Q: Which surface of the target, an ester cyclase from Actinomycetota, does this 92-residue minibinder cover?

The target sequence is: MADALALHRKMFEVVIARDYDGLRALLHPDYVYMTSDGVEQKGADAAVAVPETYFAAFPDMAFEFPHEHAVSDSVSIIEFNASGTHTGPLGDIPATGKRASVHICNVIEVRDGLIYREREYFDTMPMLQQLGIA

The starting binder is: MLAELYRDLVRLRKKLEKAPDDPRSAFLKTLAEKILKAIDSGGPLAKRIARLANAAGTMEEAAAAAIRQVSPSPYTRRYAGIFARFIKEELE

Predicted complex (target, then binder):
């Protein structure tokens, strides 16, 4: 019934735990991740790189899950809030010491019991403004 | 436009050494340092930056193109035009 949502919740569980072997195990061989900029990245390495980047930048990152939507057995949407203090590098953006909080819409598509597609949406400009660089 | 871009980035780096240590200034300095390092390397990245800068119609366009070449960050690449404008504003 809510197989996609159950898998979606498990994805966040292993990400929060930094259990990247567990994360890779949830992904379809043809997994594709779409970034908030609409750029597609193939493979499990992309899925691991995303949380690694944010945990490096925000080691204290915390999650709230105000809205979860079991759209179908194969599609799930989770709206979550991520917040933290920018004390490490965010790619080529040096630590700013500022706090940021963002509301994010994460969509997955499930195929053969595995995460086949993942798309993540949030407004990136407000994040940069909170960091004091935009 | 490459020589002008280089000169402006050197001036920006020097100006920001004396500025208050705020996140935006620190980031613009980082971008300038990355671009200057890339140009100084003389390699394929430097050649790409040179081609794009020389094809640009304005220094703002040249700076934005250079930022996109040196930054792996999707945020920095997406908003390269805004950061290029900030560089111009800082030098004015």

A: It covers the target's loop from L90 to T96, a largely nonpolar helical patch around Y54, M127 and L128, and the tail ending in I133 and A134. The binder meets them with helix 2, helix 5 and the loop leading into helix 5. Every structure and effect described here is computed, and none is confirmed by experiment.

Q: What does Y75->F do in the binder's helix 5?

A: It is predicted to strengthen binding, and this variant becomes the current lead. Binder Y75 hydrogen-bonds to target Y54 and lies against Y54, L90, F122, T124, M127 and L128. F75 gives up that bond and settles among target Y54, L90, I93 and M127. This mostly hydrophobic pocket probably suits a ring without a hydroxyl. Binder R24 also gains a hydrogen bond to the backbone of target I133.

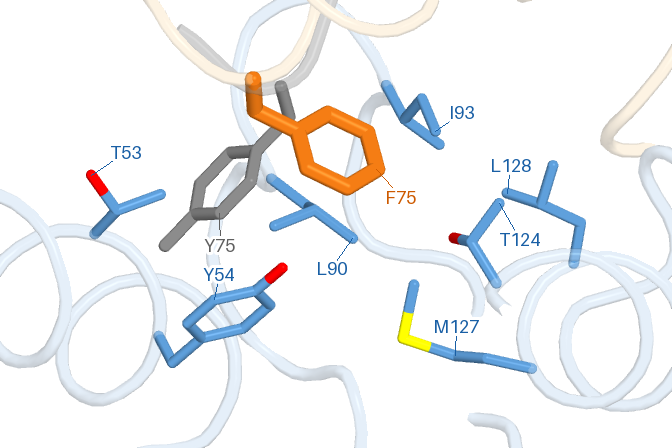
Y75->F, with the old binder overlaid on the new pose, shows the old side chain in gray, the new in orange and target residues including Y54, L90, I93 and M127 in blue. In every panel, a dashed line is a polar contact in that particular model; only those that persist from model to model count as bonds in the text.

Q: What about R24->Y in helix 2 with S73->E in the loop?

A: The variant ranks lower and is set aside. Binder Y24 still touches target I133 but lacks arginine's hydrogen bond to its backbone, while E73 rests on target G91 as serine does. Binder T76 also loses its hydrogen bonds to target D92. These losses may outweigh new contacts elsewhere, though neither substitution can be blamed alone.

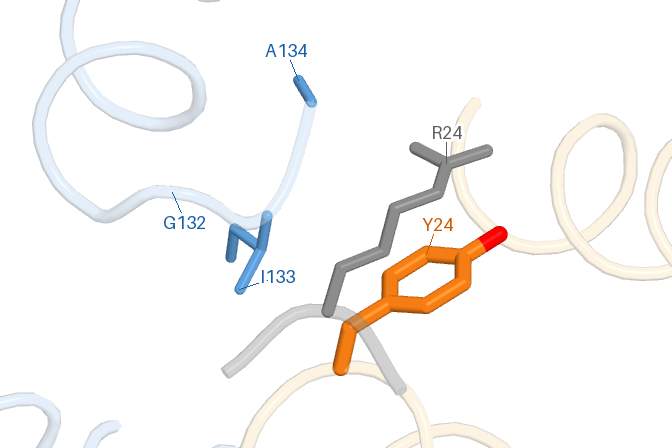
R24->Y is shown beside target G132, I133 and A134.

Q: How does F83->Y in helix 5 fare?

A: Predicted affinity is much lower, so F83 stays. The phenylalanine leans on target L128, whereas tyrosine contacts target I133 and hydrogen-bonds to its backbone. Binder R24 loses its own hold on that residue, which suggests that the added hydroxyl displaces a more useful interaction.

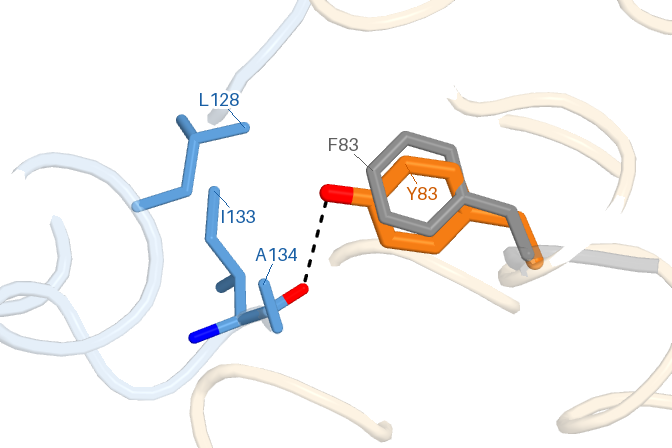
F83->Y is shown near target L128, I133 and A134, with the old binder overlaid on the new pose.

Q: And R24->E together with S73->Q?

A: This variant ranks far below the current lead, where binder R24 bonds to target I133 and binder S73 touches target G91. The altered binder cannot be placed reliably, so its contacts are unknown. Glutamate cannot donate arginine's hydrogen bond, which is one possible cause, but the glutamine may also contribute.

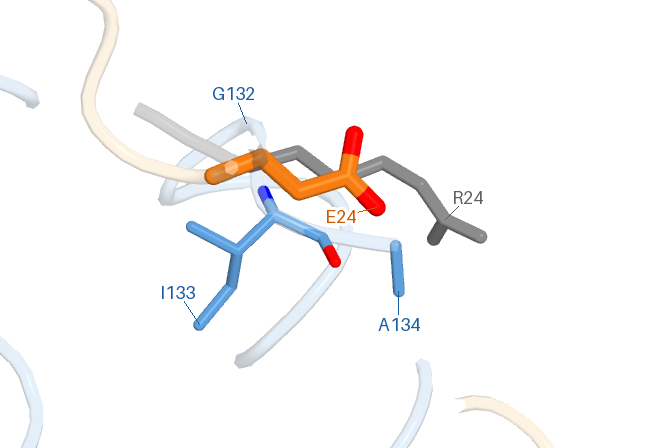
R24->E is shown with target G132, I133 and A134.

Q: What happens with P23->E and L31->I, both in helix 2?

A: The pair is predicted to be very damaging. Binder P23 sits against target T96, and E23 keeps that contact while adding a salt bridge to target K98. Binder I31 meets target D92 more fully than leucine does. These apparent gains do not explain the result. Proline's rigid backbone may help shape this end of the helix.

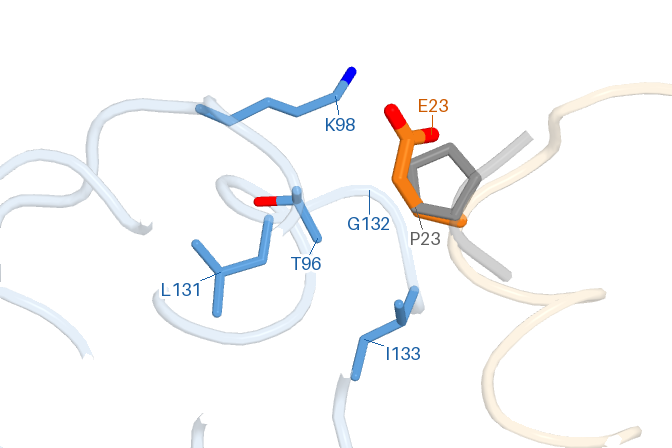
P23->E is shown with target T96, K98 and L131 to I133.

Q: What comes of A26->R in helix 2 with Y79->N in helix 5?

A: Predicted affinity is higher, and both substitutions enter the current lead. Binder A26 has no lasting target contact, while R26 grazes target A95 and T96. Binder Y79 rests against target T124, which the smaller N79 only brushes. Binder F86 also gains contact with target I133. A small polar residue might let helix 5 settle better, but the credit belongs to the pair.

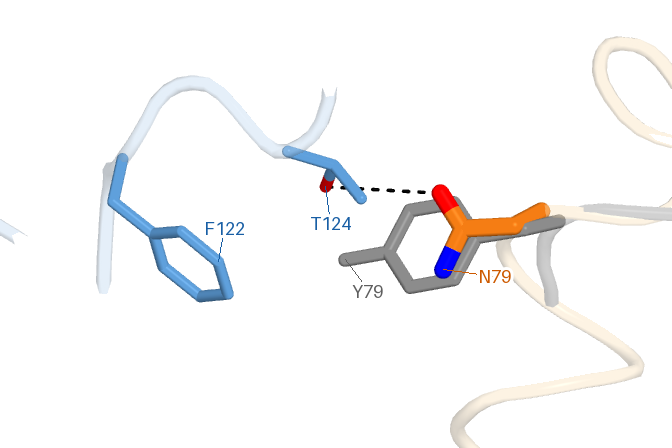
Y79->N is shown beside target F122 and T124.

Q: How do A32->V and G57->P compare with that?

A: They are predicted to be tolerated, with no clear gain, and are not kept. Binder position 32 in helix 2 and position 57 in a loop make no persistent contact with the target before or after.

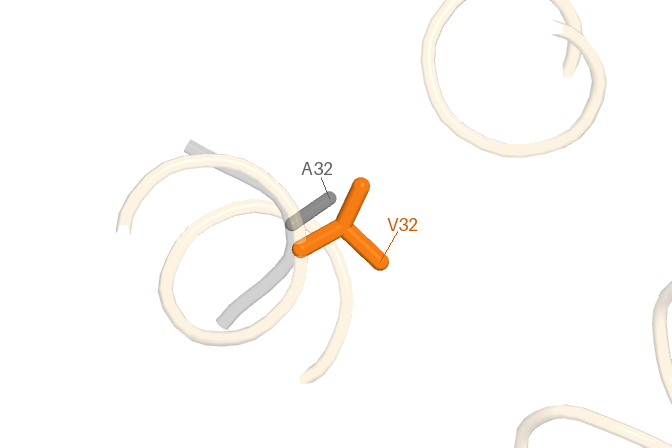
A32->V is shown with no target residue near enough to draw.

Q: What about E17->R in helix 1 and A63->L in helix 4?

A: The variant ranks about level, leaving the current lead in place. Neither binder position engages the target in either form, which may be why a reversed charge and a larger hydrophobic side chain matter so little.

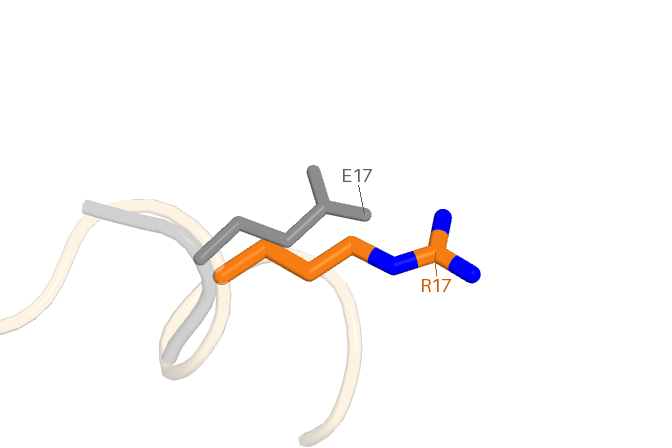
E17->R is shown without any target residue in drawing range.

Q: And K14->R in helix 1, paired with G57->P?

A: Predicted affinity is essentially unchanged, and neither is carried forward. Arginine preserves lysine's positive charge, and both binder positions remain outside the interface.

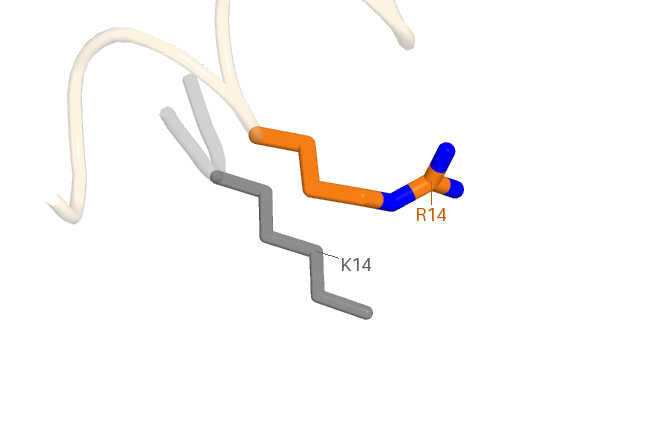
K14->R is shown, with the target too distant to draw.

Q: What is the effect of K34->E in helix 2 with F86->M in helix 5?

A: Together they are predicted to weaken binding. Binder K34 forms a salt bridge with target D92, which the negatively charged E34 cannot make. Binder F86 spans target M125, L128, I133 and A134, while M86 retains only I133 and A134. Either the lost charge pairing or the loss of the broad aromatic face could account for the decline.

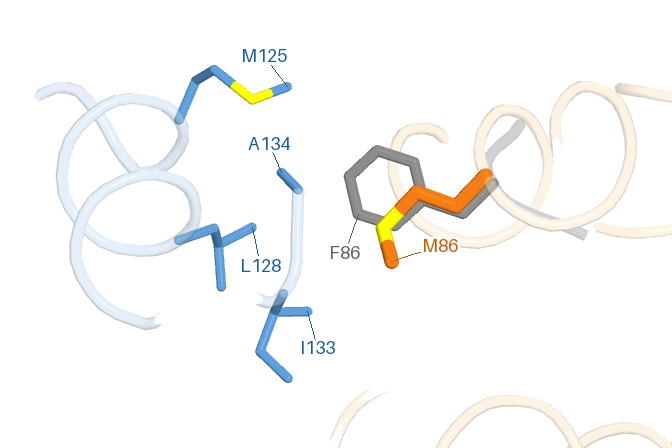
F86->M is shown among target M125, L128, I133 and A134.

Q: How does the binder respond to P23->W and R26->M?

A: It ranks much lower. Binder W23 spreads across target P94, A95 and T96, where proline meets only T96, and M26 gives up arginine's light touch on that loop. Contacts also vanish between binder F27 and target I133, binder T76 and target D92, and binder R78 and target D37. The bulky tryptophan may shift the wider interface, although its effect is not isolated.

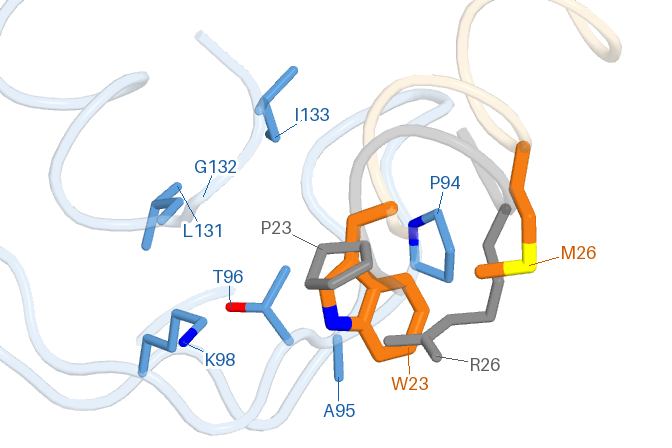
P23->W and R26->M are shown with target P94 to T96, K98 and L131 to I133.

Q: What does N79->Q do by itself?

A: It lowers predicted affinity, so N79 remains. Binder Q79 presses on target T124 more fully than asparagine does. Both carry an amide, so the extra length or flexibility is the likely drawback, even though it brings more contact.

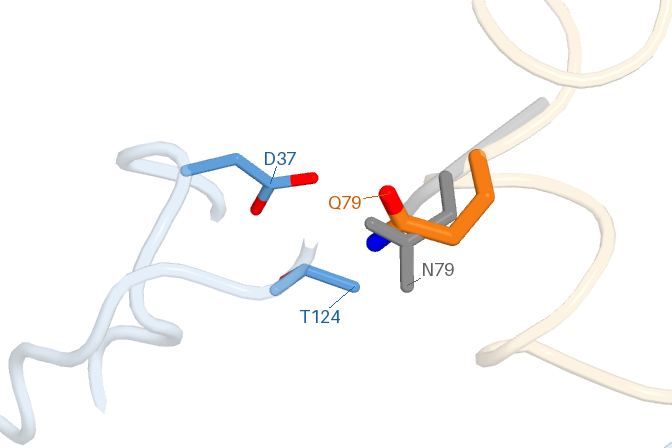
N79->Q is shown near target D37 and T124.

Q: What about R26->Q with I82->F in helix 5?

A: The pair is predicted to be tolerated, and the current lead stands. Binder Q26 trades a glancing contact with target A95 and T96 for one with P94. Binder F82 lies against target M125 and L128, which isoleucine only skims. The added hydrophobic contact brings no net benefit in this pairing.

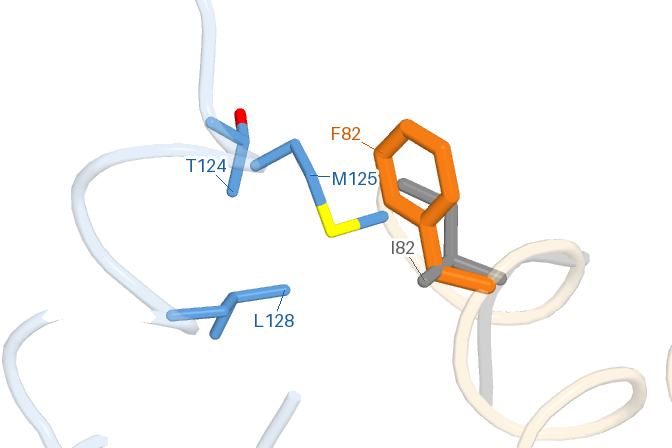
I82->F is shown beside target T124, M125 and L128.

Q: And A32->V alone?

A: It ranks about the same and is not adopted from this variant. Neither side chain holds a contact with the target. Binder F86 loses touch with target M125, apparently at little cost.

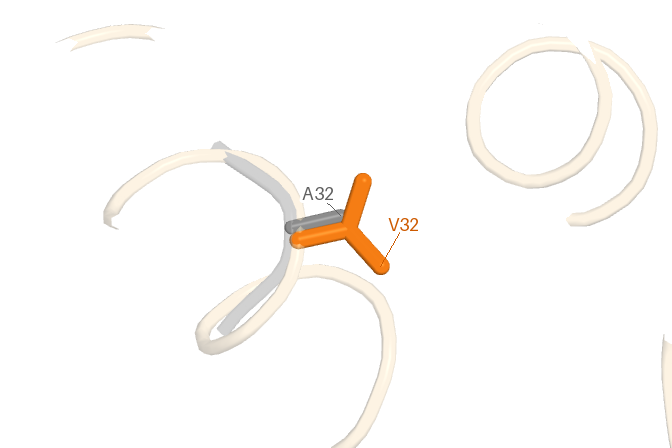
A32->V is shown with no target residue close enough to include.

Q: What follows from R24->L and L31->F?

A: They are predicted to weaken binding greatly. Binder L24 loses the hydrogen bond to target I133 and hardly reaches that residue, while F31 makes fuller contact with target D92. Binder F27 also parts from target I133, and binder T76 loses its bond to the backbone of target D92. Each variant replacing R24 ranks lower, which suggests that the arginine matters, although each carries another substitution too.

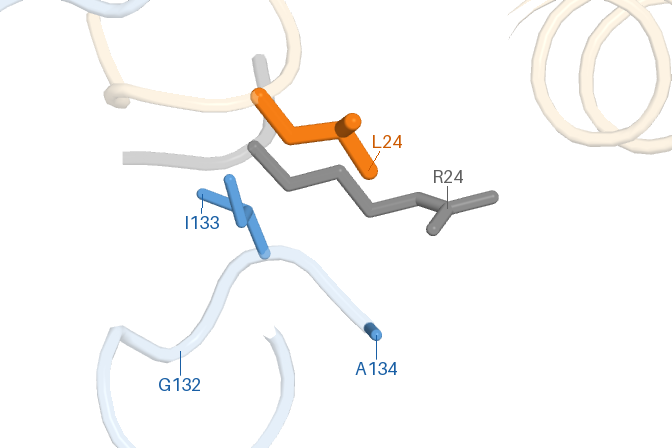
R24->L is shown next to target G132, I133 and A134.

Q: How about T30->V with A32->V, both in helix 2?

A: This is predicted to be advantageous, and both join the current lead. Binder T30 lightly touches target D92, and V30 brushes both D92 and P94, while binder V32 stays off the interface. Because A32->V alone is neutral in the same background, T30->V probably supplies the gain. Swapping its hydroxyl for a methyl may suit the target's nonpolar proline ring, though the contact is faint.

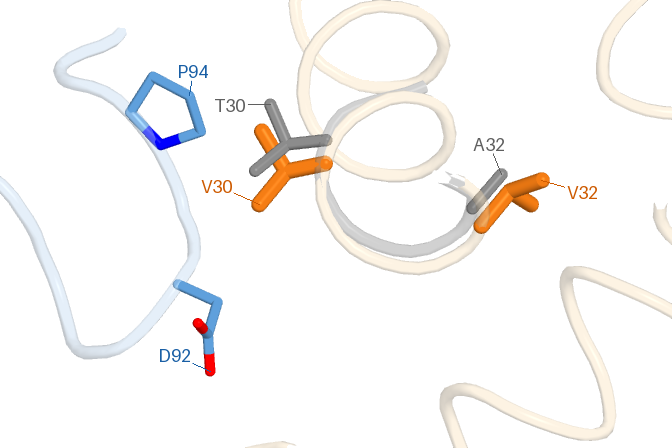
T30->V and A32->V are shown with target D92 and P94.

Q: What do R11->K in helix 1 and A19->N in the following loop do?

A: They leave predicted affinity about where it is and are not retained. Neither position has a stable target contact before or after. Binder R26 gains a hydrogen bond to the backbone of target A95, and binder F27 reaches target P94, without evident benefit.

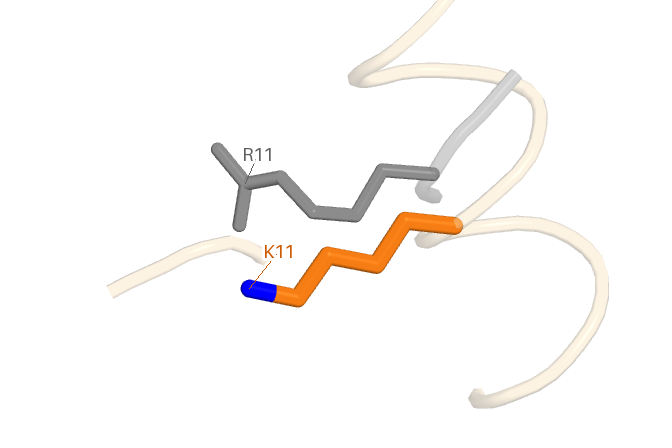
R11->K is shown with no target residue within drawing distance.

Q: And P23->Y on its own?

A: It ranks lower, so proline stays. Binder Y23 keeps the contact with target T96, bonds to its backbone and reaches target K98, but binder R78 loses contact with target D37. As with glutamate and tryptophan, more local contact accompanies a poorer result. Here the substitution is isolated, supporting the inference that proline's compactness or rigidity is valuable.

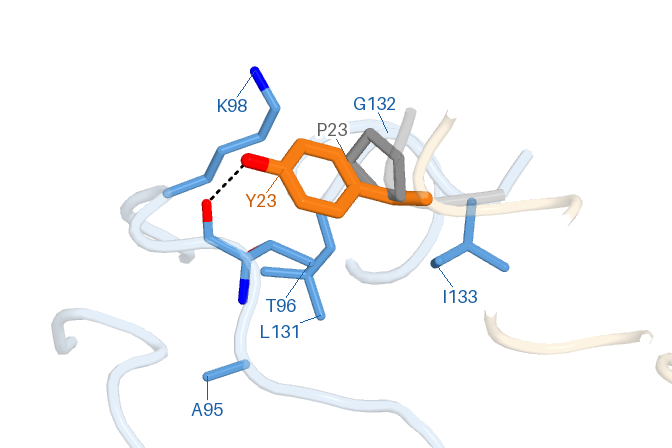
P23->Y is shown with target A95, T96, K98 and L131 to I133.

Q: Which design ranks highest overall?

A: The one carrying Y75->F, A26->R, Y79->N, T30->V and A32->V. It ranks far above the start, and its interface is predicted with confidence.

Its sequence is: MLAELYRDLVRLRKKLEKAPDDPRSRFLKVLVEKILKAIDSGGPLAKRIARLANAAGTMEEAAAAAIRQVSPSPFTRRNAGIFARFIKEELE

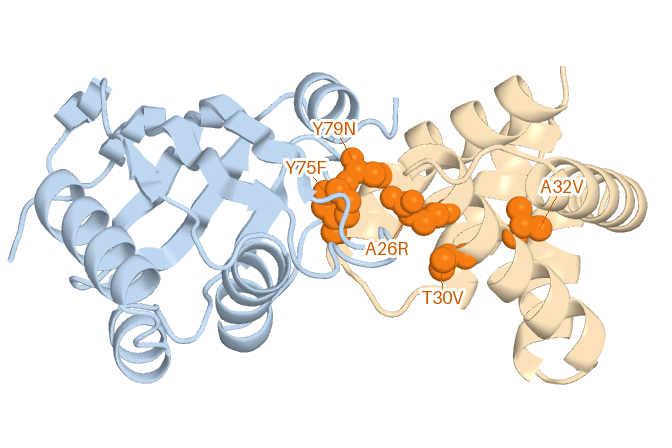
The whole final complex shows the target in pale blue and the binder in pale orange, with side chains that differ from the start as orange spheres.

Q: What does this target want from a binder?

A: The predictions favor nonpolar aromatic rings along helix 5: binder F75 among target Y54, L90, I93 and M127, binder F83 on target L128, and binder F86 across target M125, L128, I133 and A134. They favor polar partners for target D92, supplied by hydrogen bonds from binder S71 and T76 and a salt bridge from binder K34. Binder R24 bonds to the backbone of target I133, and binder F27 bridges the target's loop and tail.

Around these, compact side chains appear to suit best: binder P23 against target T96, binder V30 near target P94, and binder N79, which hydrogen-bonds to target T124 in the final model. The predictions argue against a hydroxyl on binder F83, a larger residue in place of P23 or a longer amide at 79, and, less directly, against replacing R24, K34 or F86. Substitutions away from the interface change little, and extra contacts are a poor trade when they disturb those already in place.